User: A phenylalanine lies among polar residues on a beta sheet of this Corynebacterium sensor histidine kinase. What does a nanobody need to fit there?

Target: TPRRTLPEQVRALAQSAQDRQRALGEPLEVQVNVVDVVGPAAEVVERVVREGLSNVVRHAHASKAVVTVDKLGDTVTVDVFDNGRGMSGKEGFGLRGLRARVEEAGGELSVEGNVLAATLPIQRKEAP

Starting nanobody: EVQLVESGGGLVQAGGSLRLSCVASGITLDRKVTAWYRQPPGNERDWVATIAKSLVLFADSVKGRFTVSRDNAKNTLYLQMNSLEPEDTATYYCWDSRNSIWGQGTLVTVSS

In silico complex, binder last:
Amino acid sequence: TPRRTLPEQVRALAQSAQDRQRALGEPLEVQVNVVDVVGPAAEVVERVVREGLSNVVRHAHASKAVVTVDKLGDTVTVDVFDNGRGMSGKEGFGLRGLRARVEEAGGELSVEGNVLAATLPIQRKEAP
Amino acid sequence: EVQLVESGGGLVQAGGSLRLSCVASGITLDRKVTAWYRQPPGNERDWVATIAKSLVLFADSVKGRFTVSRDNAKNTLYLQMNSLEPEDTATYYCWDSRNSIWGQGTLVTVSS
Repeated sequence: TPRRTLPEQVRALAQSAQDRQRALGEPLEVQVNVVDVVGPAAEVVERVVREGLSNVVRHAHASKAVVTVDKLGDTVTVDVFDNGRGMSGKEGFGLRGLRARVEEAGGELSVEGNVLAATLPIQRKEAP
Repeated sequence: EVQLVESGGGLVQAGGSLRLSCVASGITLDRKVTAWYRQPPGNERDWVATIAKSLVLFADSVKGRFTVSRDNAKNTLYLQMNSLEPEDTATYYCWDSRNSIWGQGTLVTVSS
């Protein structure tokens, strides 16, 4: 069985979140706009999307969420945001673990209310 | 040095309109997640709108009254506020996700 690409993984996560919320009677539309990313960065991106959508379904009471993954030069951006309640106060265990993983990959994680955003180096080339 | 500078705030009568600007320097706003937040006097900061590329989400309290646009040539994000209500009184901030930075804010006061 061929390995799923990052866009396929992200679309599956989005579908799962929508299915869960429909079953609970709280319909959620997740819009996905994802370019493919290969290599180690892809695993971190998948984790950011998974945690972001988990937060949407657990906390936001949102009817819409958006997931974007894009390349900008030699960096990857990944964003998950929604139209519901934002998170406030201290980061929970999931976000702390995610931040550590993103930073280990050389990236940064930003969280503000109902926006979760990360940047990561693609880092496919070795040093000269 | 990355900066976001909001402008366009002021005093307006209920039912009126204002357009806020957020000018970025040191970064390019194109293809980034940026957002508008507002802080009413004595209250916590509230989310207003988020834009990524051409996708925009709005808080329910402003949906249908506010719109967001971006001028990439001027590296500027706009918030058009129509049908303003006293409850819209707040300091409005823009936020850029890549650098997790805020502007200094621009005060909007809506009188009844």

Advisor: That is target F81, touched by binder T50, A52 and L57 of CDR2. Numbering is sequential along each chain, not an antibody scheme. All structures and binding outcomes here are predicted, not measured. Each variant is compared with the parent, the best design so far.

User: What does L57V do to the nanobody?

Advisor: L57 rests against target K64, V66, F81, D82 and N83. Predicted binding is reduced. Valine keeps only F81 and N83, probably for lack of reach. Other contacts shift too, and binder K53 loses its salt bridge to target D70.

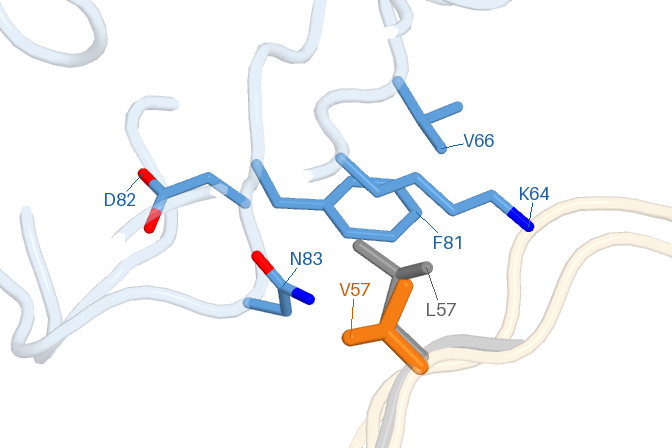
L57V near K64, V66 and F81, with the old side chain gray, the new one orange and target residues blue. Here and below, any dashes link polar atoms that lie close in one sampled model; the description keeps to bonds found in a majority of the models.

User: And F58L, next door?

Advisor: F58 only grazes target N83. Predicted binding is essentially unchanged, so the parent stays. Leucine brushes the same residue, suggesting that the ring adds little.

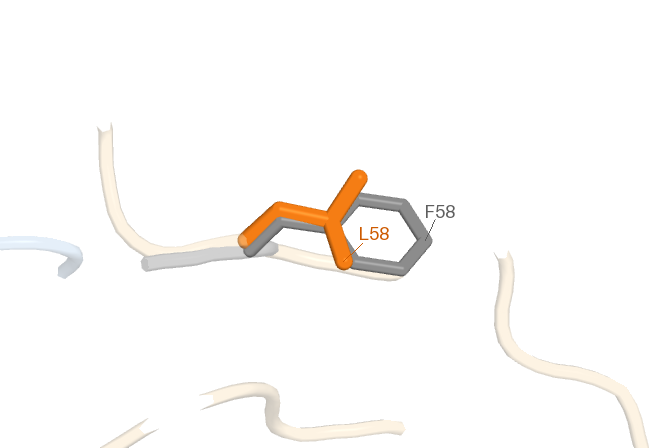
F58L, with no target residue close enough to draw.

User: What about L57F?

Advisor: This replaces the leucine lying between target K64, V66 and F81. The variant is far less likely to bind, by the model. No reliable placement emerges, perhaps because a rigid ring cannot fit that space.

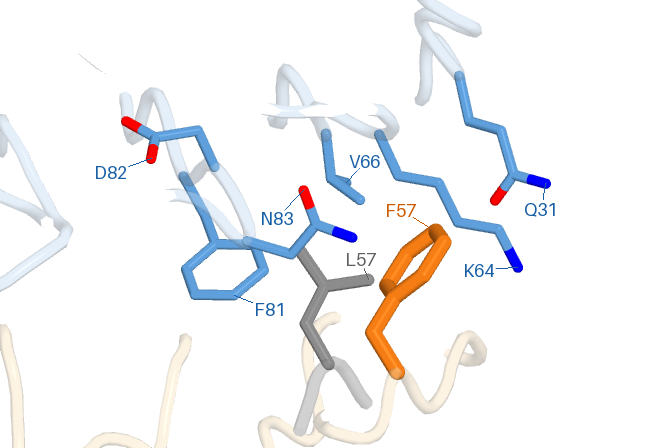
L57F beside target K64, V66, F81 and N83.

User: How does L55R fare?

Advisor: L55, in CDR2, touches target V66. The edit reduces predicted binding. Arginine keeps that contact and hydrogen-bonds to target N33, but this may not repay the cost of putting a charge against valine.

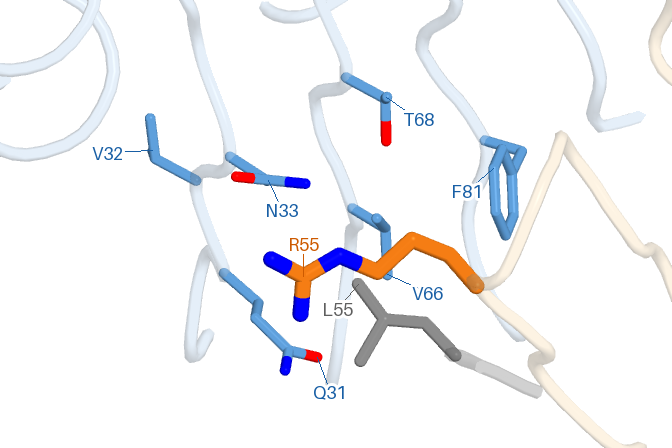
L55R among target Q31, N33, V66 and T68.

User: What happens with V33L?

Advisor: V33, in CDR1, sits against target D79. Predicted binding is sharply reduced. The model cannot settle on a complex, so the cause is uncertain; this parent may not accommodate the longer side chain.

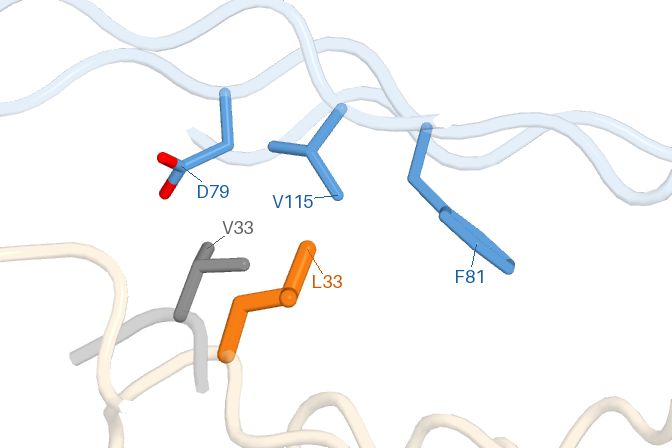
V33L facing target D79, F81 and V115.

User: And L57R?

Advisor: The leucine's contacts include target K64, F81 and D82. By the model, this variant is much less likely to bind. It has no dependable pose. Arginine might pair with D82, but plausibly suits neither the positive K64 nor the nonpolar surface alongside.

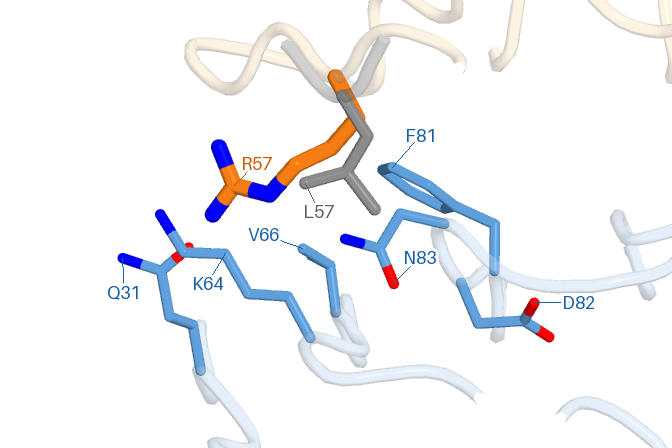
L57R laid onto the parent's pose, near target K64, F81 and D82.

User: What does A52H do?

Advisor: A52 touches only target F81. Predicted binding is improved, and this variant becomes the parent. Histidine reaches target T68 as well as F81, probably filling space that alanine leaves empty. Binder V33 also gains contact with F81, while L57 loses target V66.

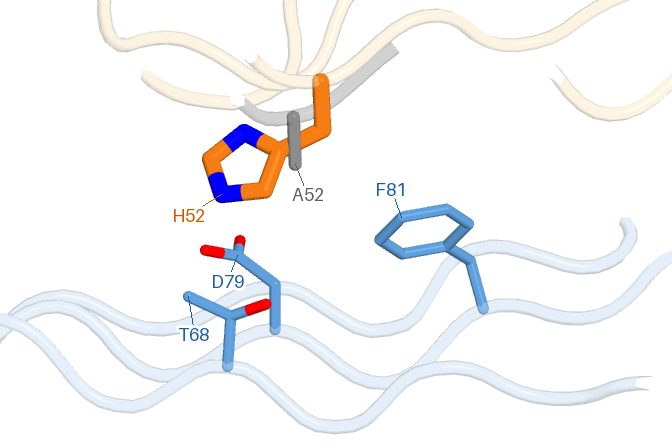
A52H beside target T68, D79 and F81.

User: What about S54Q?

Advisor: S54, in CDR2, has no consistent target contact. Predicted binding stays about level, and the edit is not kept. Glutamine finds no partner either, which likely explains the indifference.

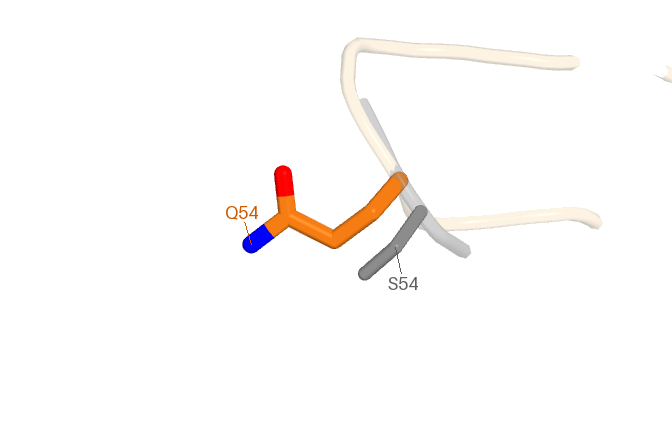
S54Q, with no target residue within drawing range.

User: And S100M, in CDR3?

Advisor: S100 lightly brushes target S110. Predicted binding is greatly reduced. Methionine lies against target E108, S110, A117 and A118, so contact alone does not explain the result. A greasy chain may be a poor cover for this partly charged patch.

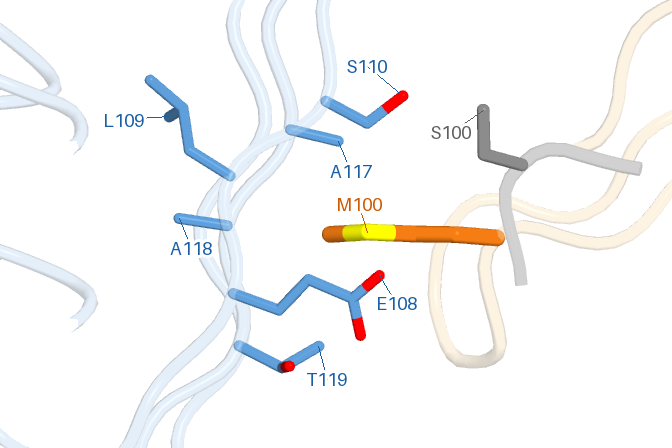
S100M near target E108, S110, A117 and A118.

User: How about V33M?

Advisor: V33 now touches target D79, F81 and V115. The model rates the variant less likely to bind. Methionine meets the same three residues, leaving no clear cause, though ordering its flexible chain may carry a cost.

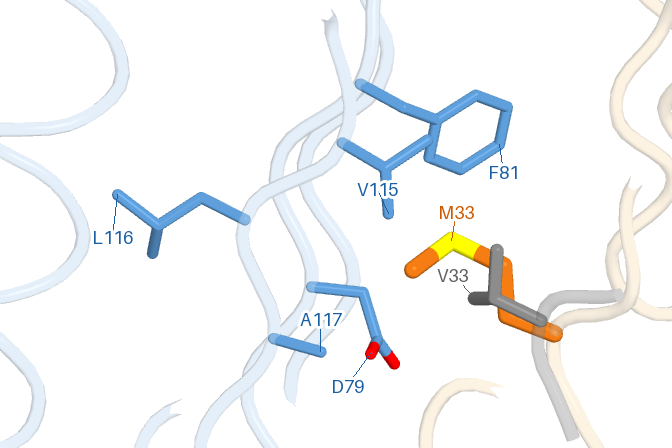
V33M with target D79, F81 and V115.

User: What comes of T50M?

Advisor: T50 leans on target F81. There is a large reduction in predicted binding. Methionine adds target V115 and binder K32 meets target T77, but framework Y37 stops packing against target E112. The extra bulk may nudge the nanobody out of position.

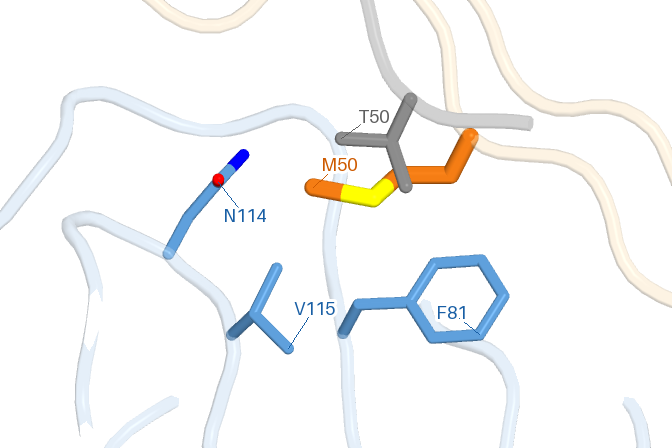
T50M beside target F81, N114 and V115.

User: What does L57V do with H52 present?

Advisor: Here L57 contacts target K64, F81, D82 and N83. Predicted binding is strongly reduced, and no convincing complex forms. As before, valine is probably too short to span these residues.

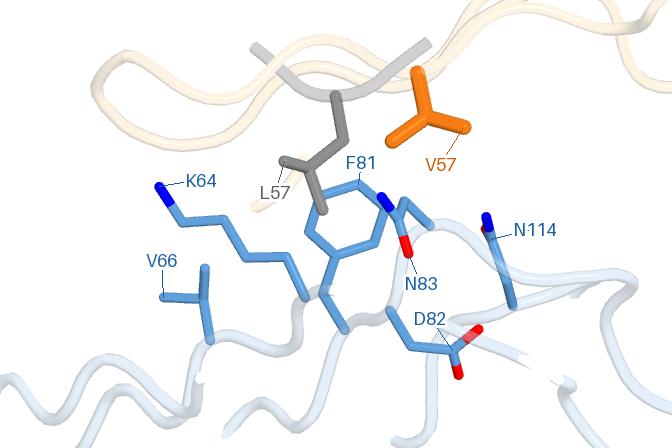
L57V near target K64, F81, D82 and N83.

User: And V33L on this parent?

Advisor: The valine lies against target D79, F81 and V115. This variant is more likely to bind, by the model, making V33L/A52H the parent. Leucine keeps those neighbours, while hydrogen bonds appear from binder H52 to target D79 and from binder R98 to target T119. Only H52 separates this from the earlier V33L variant, so the benefit depends on it, perhaps because histidine seats the nanobody in a way that suits leucine.

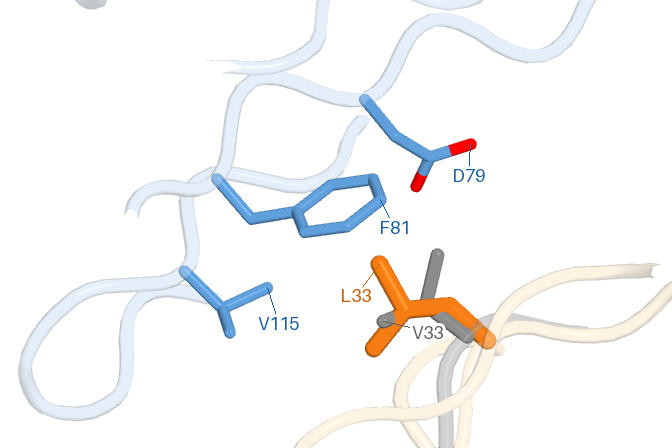
V33L next to target D79, F81 and V115.

User: What about L55Y?

Advisor: L55 still touches just target V66. The edit improves predicted binding and is carried forward. Tyrosine spreads over target Q31, N33, V66, T68 and F81, and binder H52 gains a hydrogen bond to T68. A flat ring with a polar tip seems well matched to this mix of polar and nonpolar side chains.

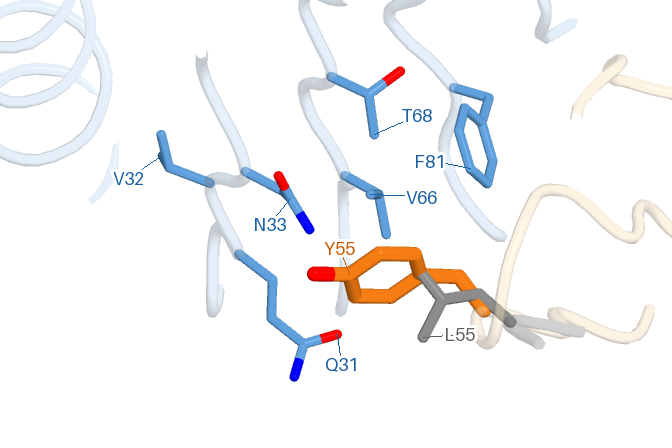
L55Y with target Q31, N33, V66, T68 and F81.

User: How does L57R fare alongside Y55?

Advisor: L57 remains against target K64, F81, D82 and N83. The variant is far less likely to bind, by the model, which again cannot place it reliably. Arginine's length and charge appear unsuitable in either setting.

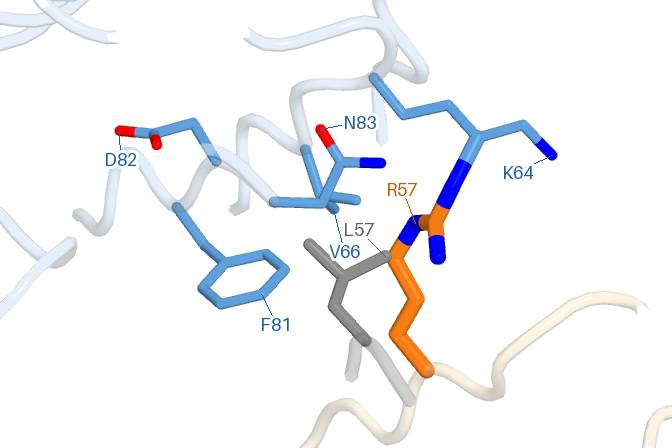
L57R among target K64, V66, F81, D82 and N83.

User: And Y55W?

Advisor: Y55 covers target Q31, N33, V66, T68 and F81. Predicted binding is steeply reduced. There is no trustworthy pose to inspect, but the double ring may be too wide, and it lacks tyrosine's hydroxyl.

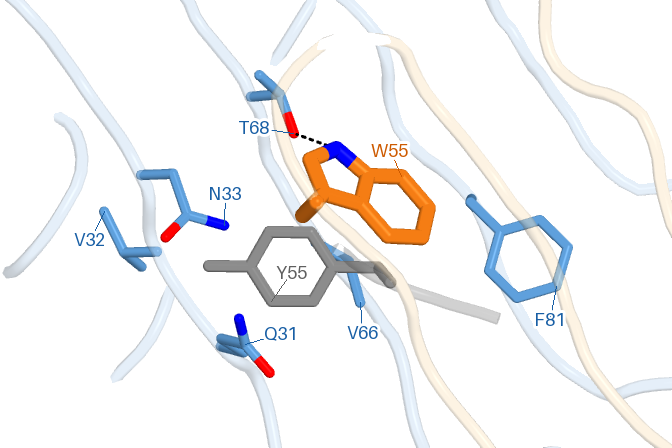
Y55W near target Q31, N33, V66, T68 and F81.

User: What does S54Q do on the current parent?

Advisor: S54 still lacks a regular partner on the target. The variant is about as likely to bind, by the model, so serine stays. Glutamine skims target N33, apparently too lightly to matter.

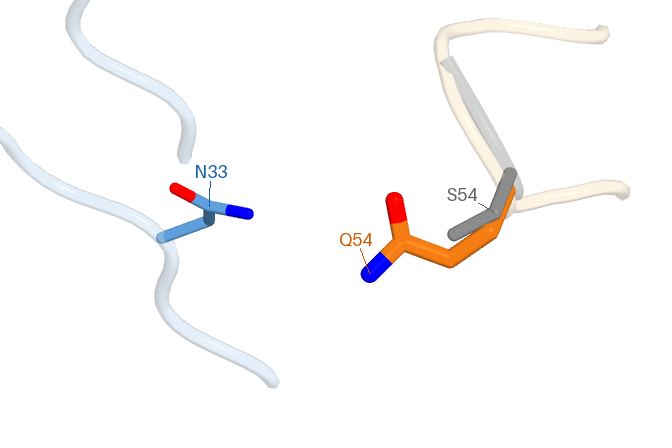
S54Q beside target N33.

User: What about V56I?

Advisor: V56, in CDR2, makes no lasting contact with the target. Predicted binding holds roughly steady, and the parent stands. Isoleucine makes none either, so this side chain probably points away from the interface.

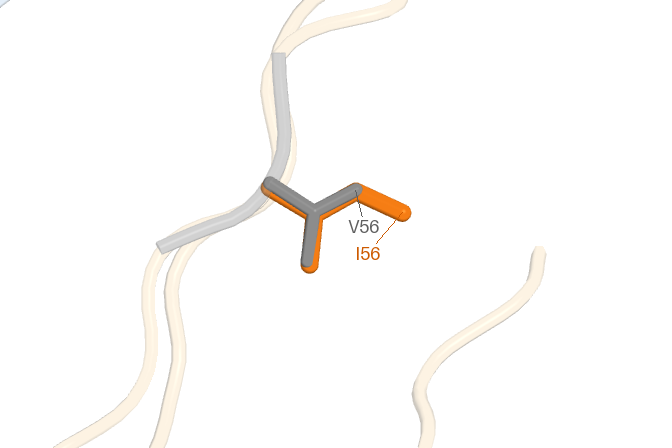
V56I, with no target residue near enough to show.

User: And T34L, in CDR1?

Advisor: T34 has no stable target contact. Predicted binding is little changed, and the edit is left out. Leucine also stays clear of the target. Binder H52 loses its packing against target D79, and R98 its hydrogen bond to target T119, without evident cost.

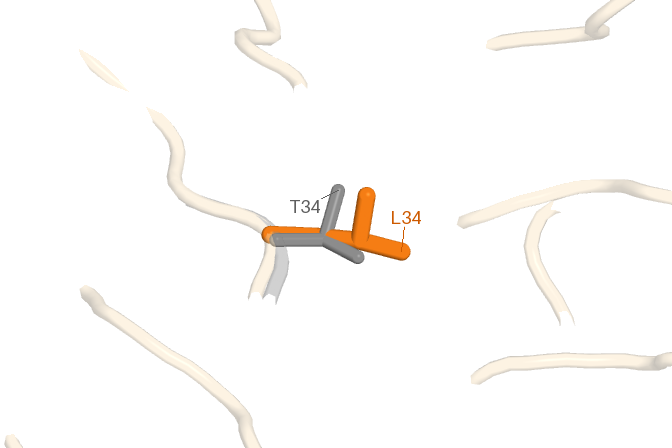
T34L, with no target residue close enough to appear.

User: Which design is best overall, and what does this target want?

Advisor: V33L/A52H/L55Y is best. By the model it is far more likely to bind than the start, and its interface is confidently predicted.

Final nanobody: EVQLVESGGGLVQAGGSLRLSCVASGITLDRKLTAWYRQPPGNERDWVATIHKSYVLFADSVKGRFTVSRDNAKNTLYLQMNSLEPEDTATYYCWDSRNSIWGQGTLVTVSS

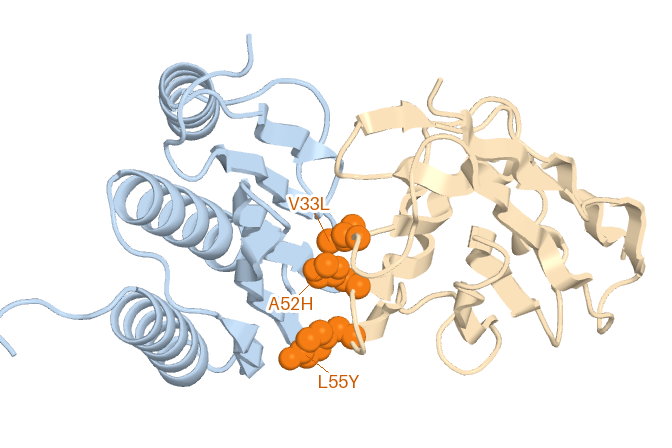
The final complex, with the target pale blue, the binder pale orange and the V33L/A52H/L55Y side chains as orange spheres.

The predictions favor surrounding target F81 with closely fitted binder side chains: a small threonine at 50, histidine at 52 to hydrogen-bond with target T68 and D79, tyrosine at 55 across the sheet, leucine at 57, and leucine at 33 provided H52 is present.

Around them, binder K53 and R98 form salt bridges with target D70 and D79 respectively. Binder Y37, W95 and W102 gather around target E112, and binder W47 meets target N83 and N114. No variant tests these positions.

The predictions disfavor valine, phenylalanine or arginine at 57, arginine or tryptophan at 55, and methionine at 33, 50 or 100, while the edits at 34, 54, 56 and 58 make little difference. They reward added bulk only where its shape and polarity appear to suit the surface beneath.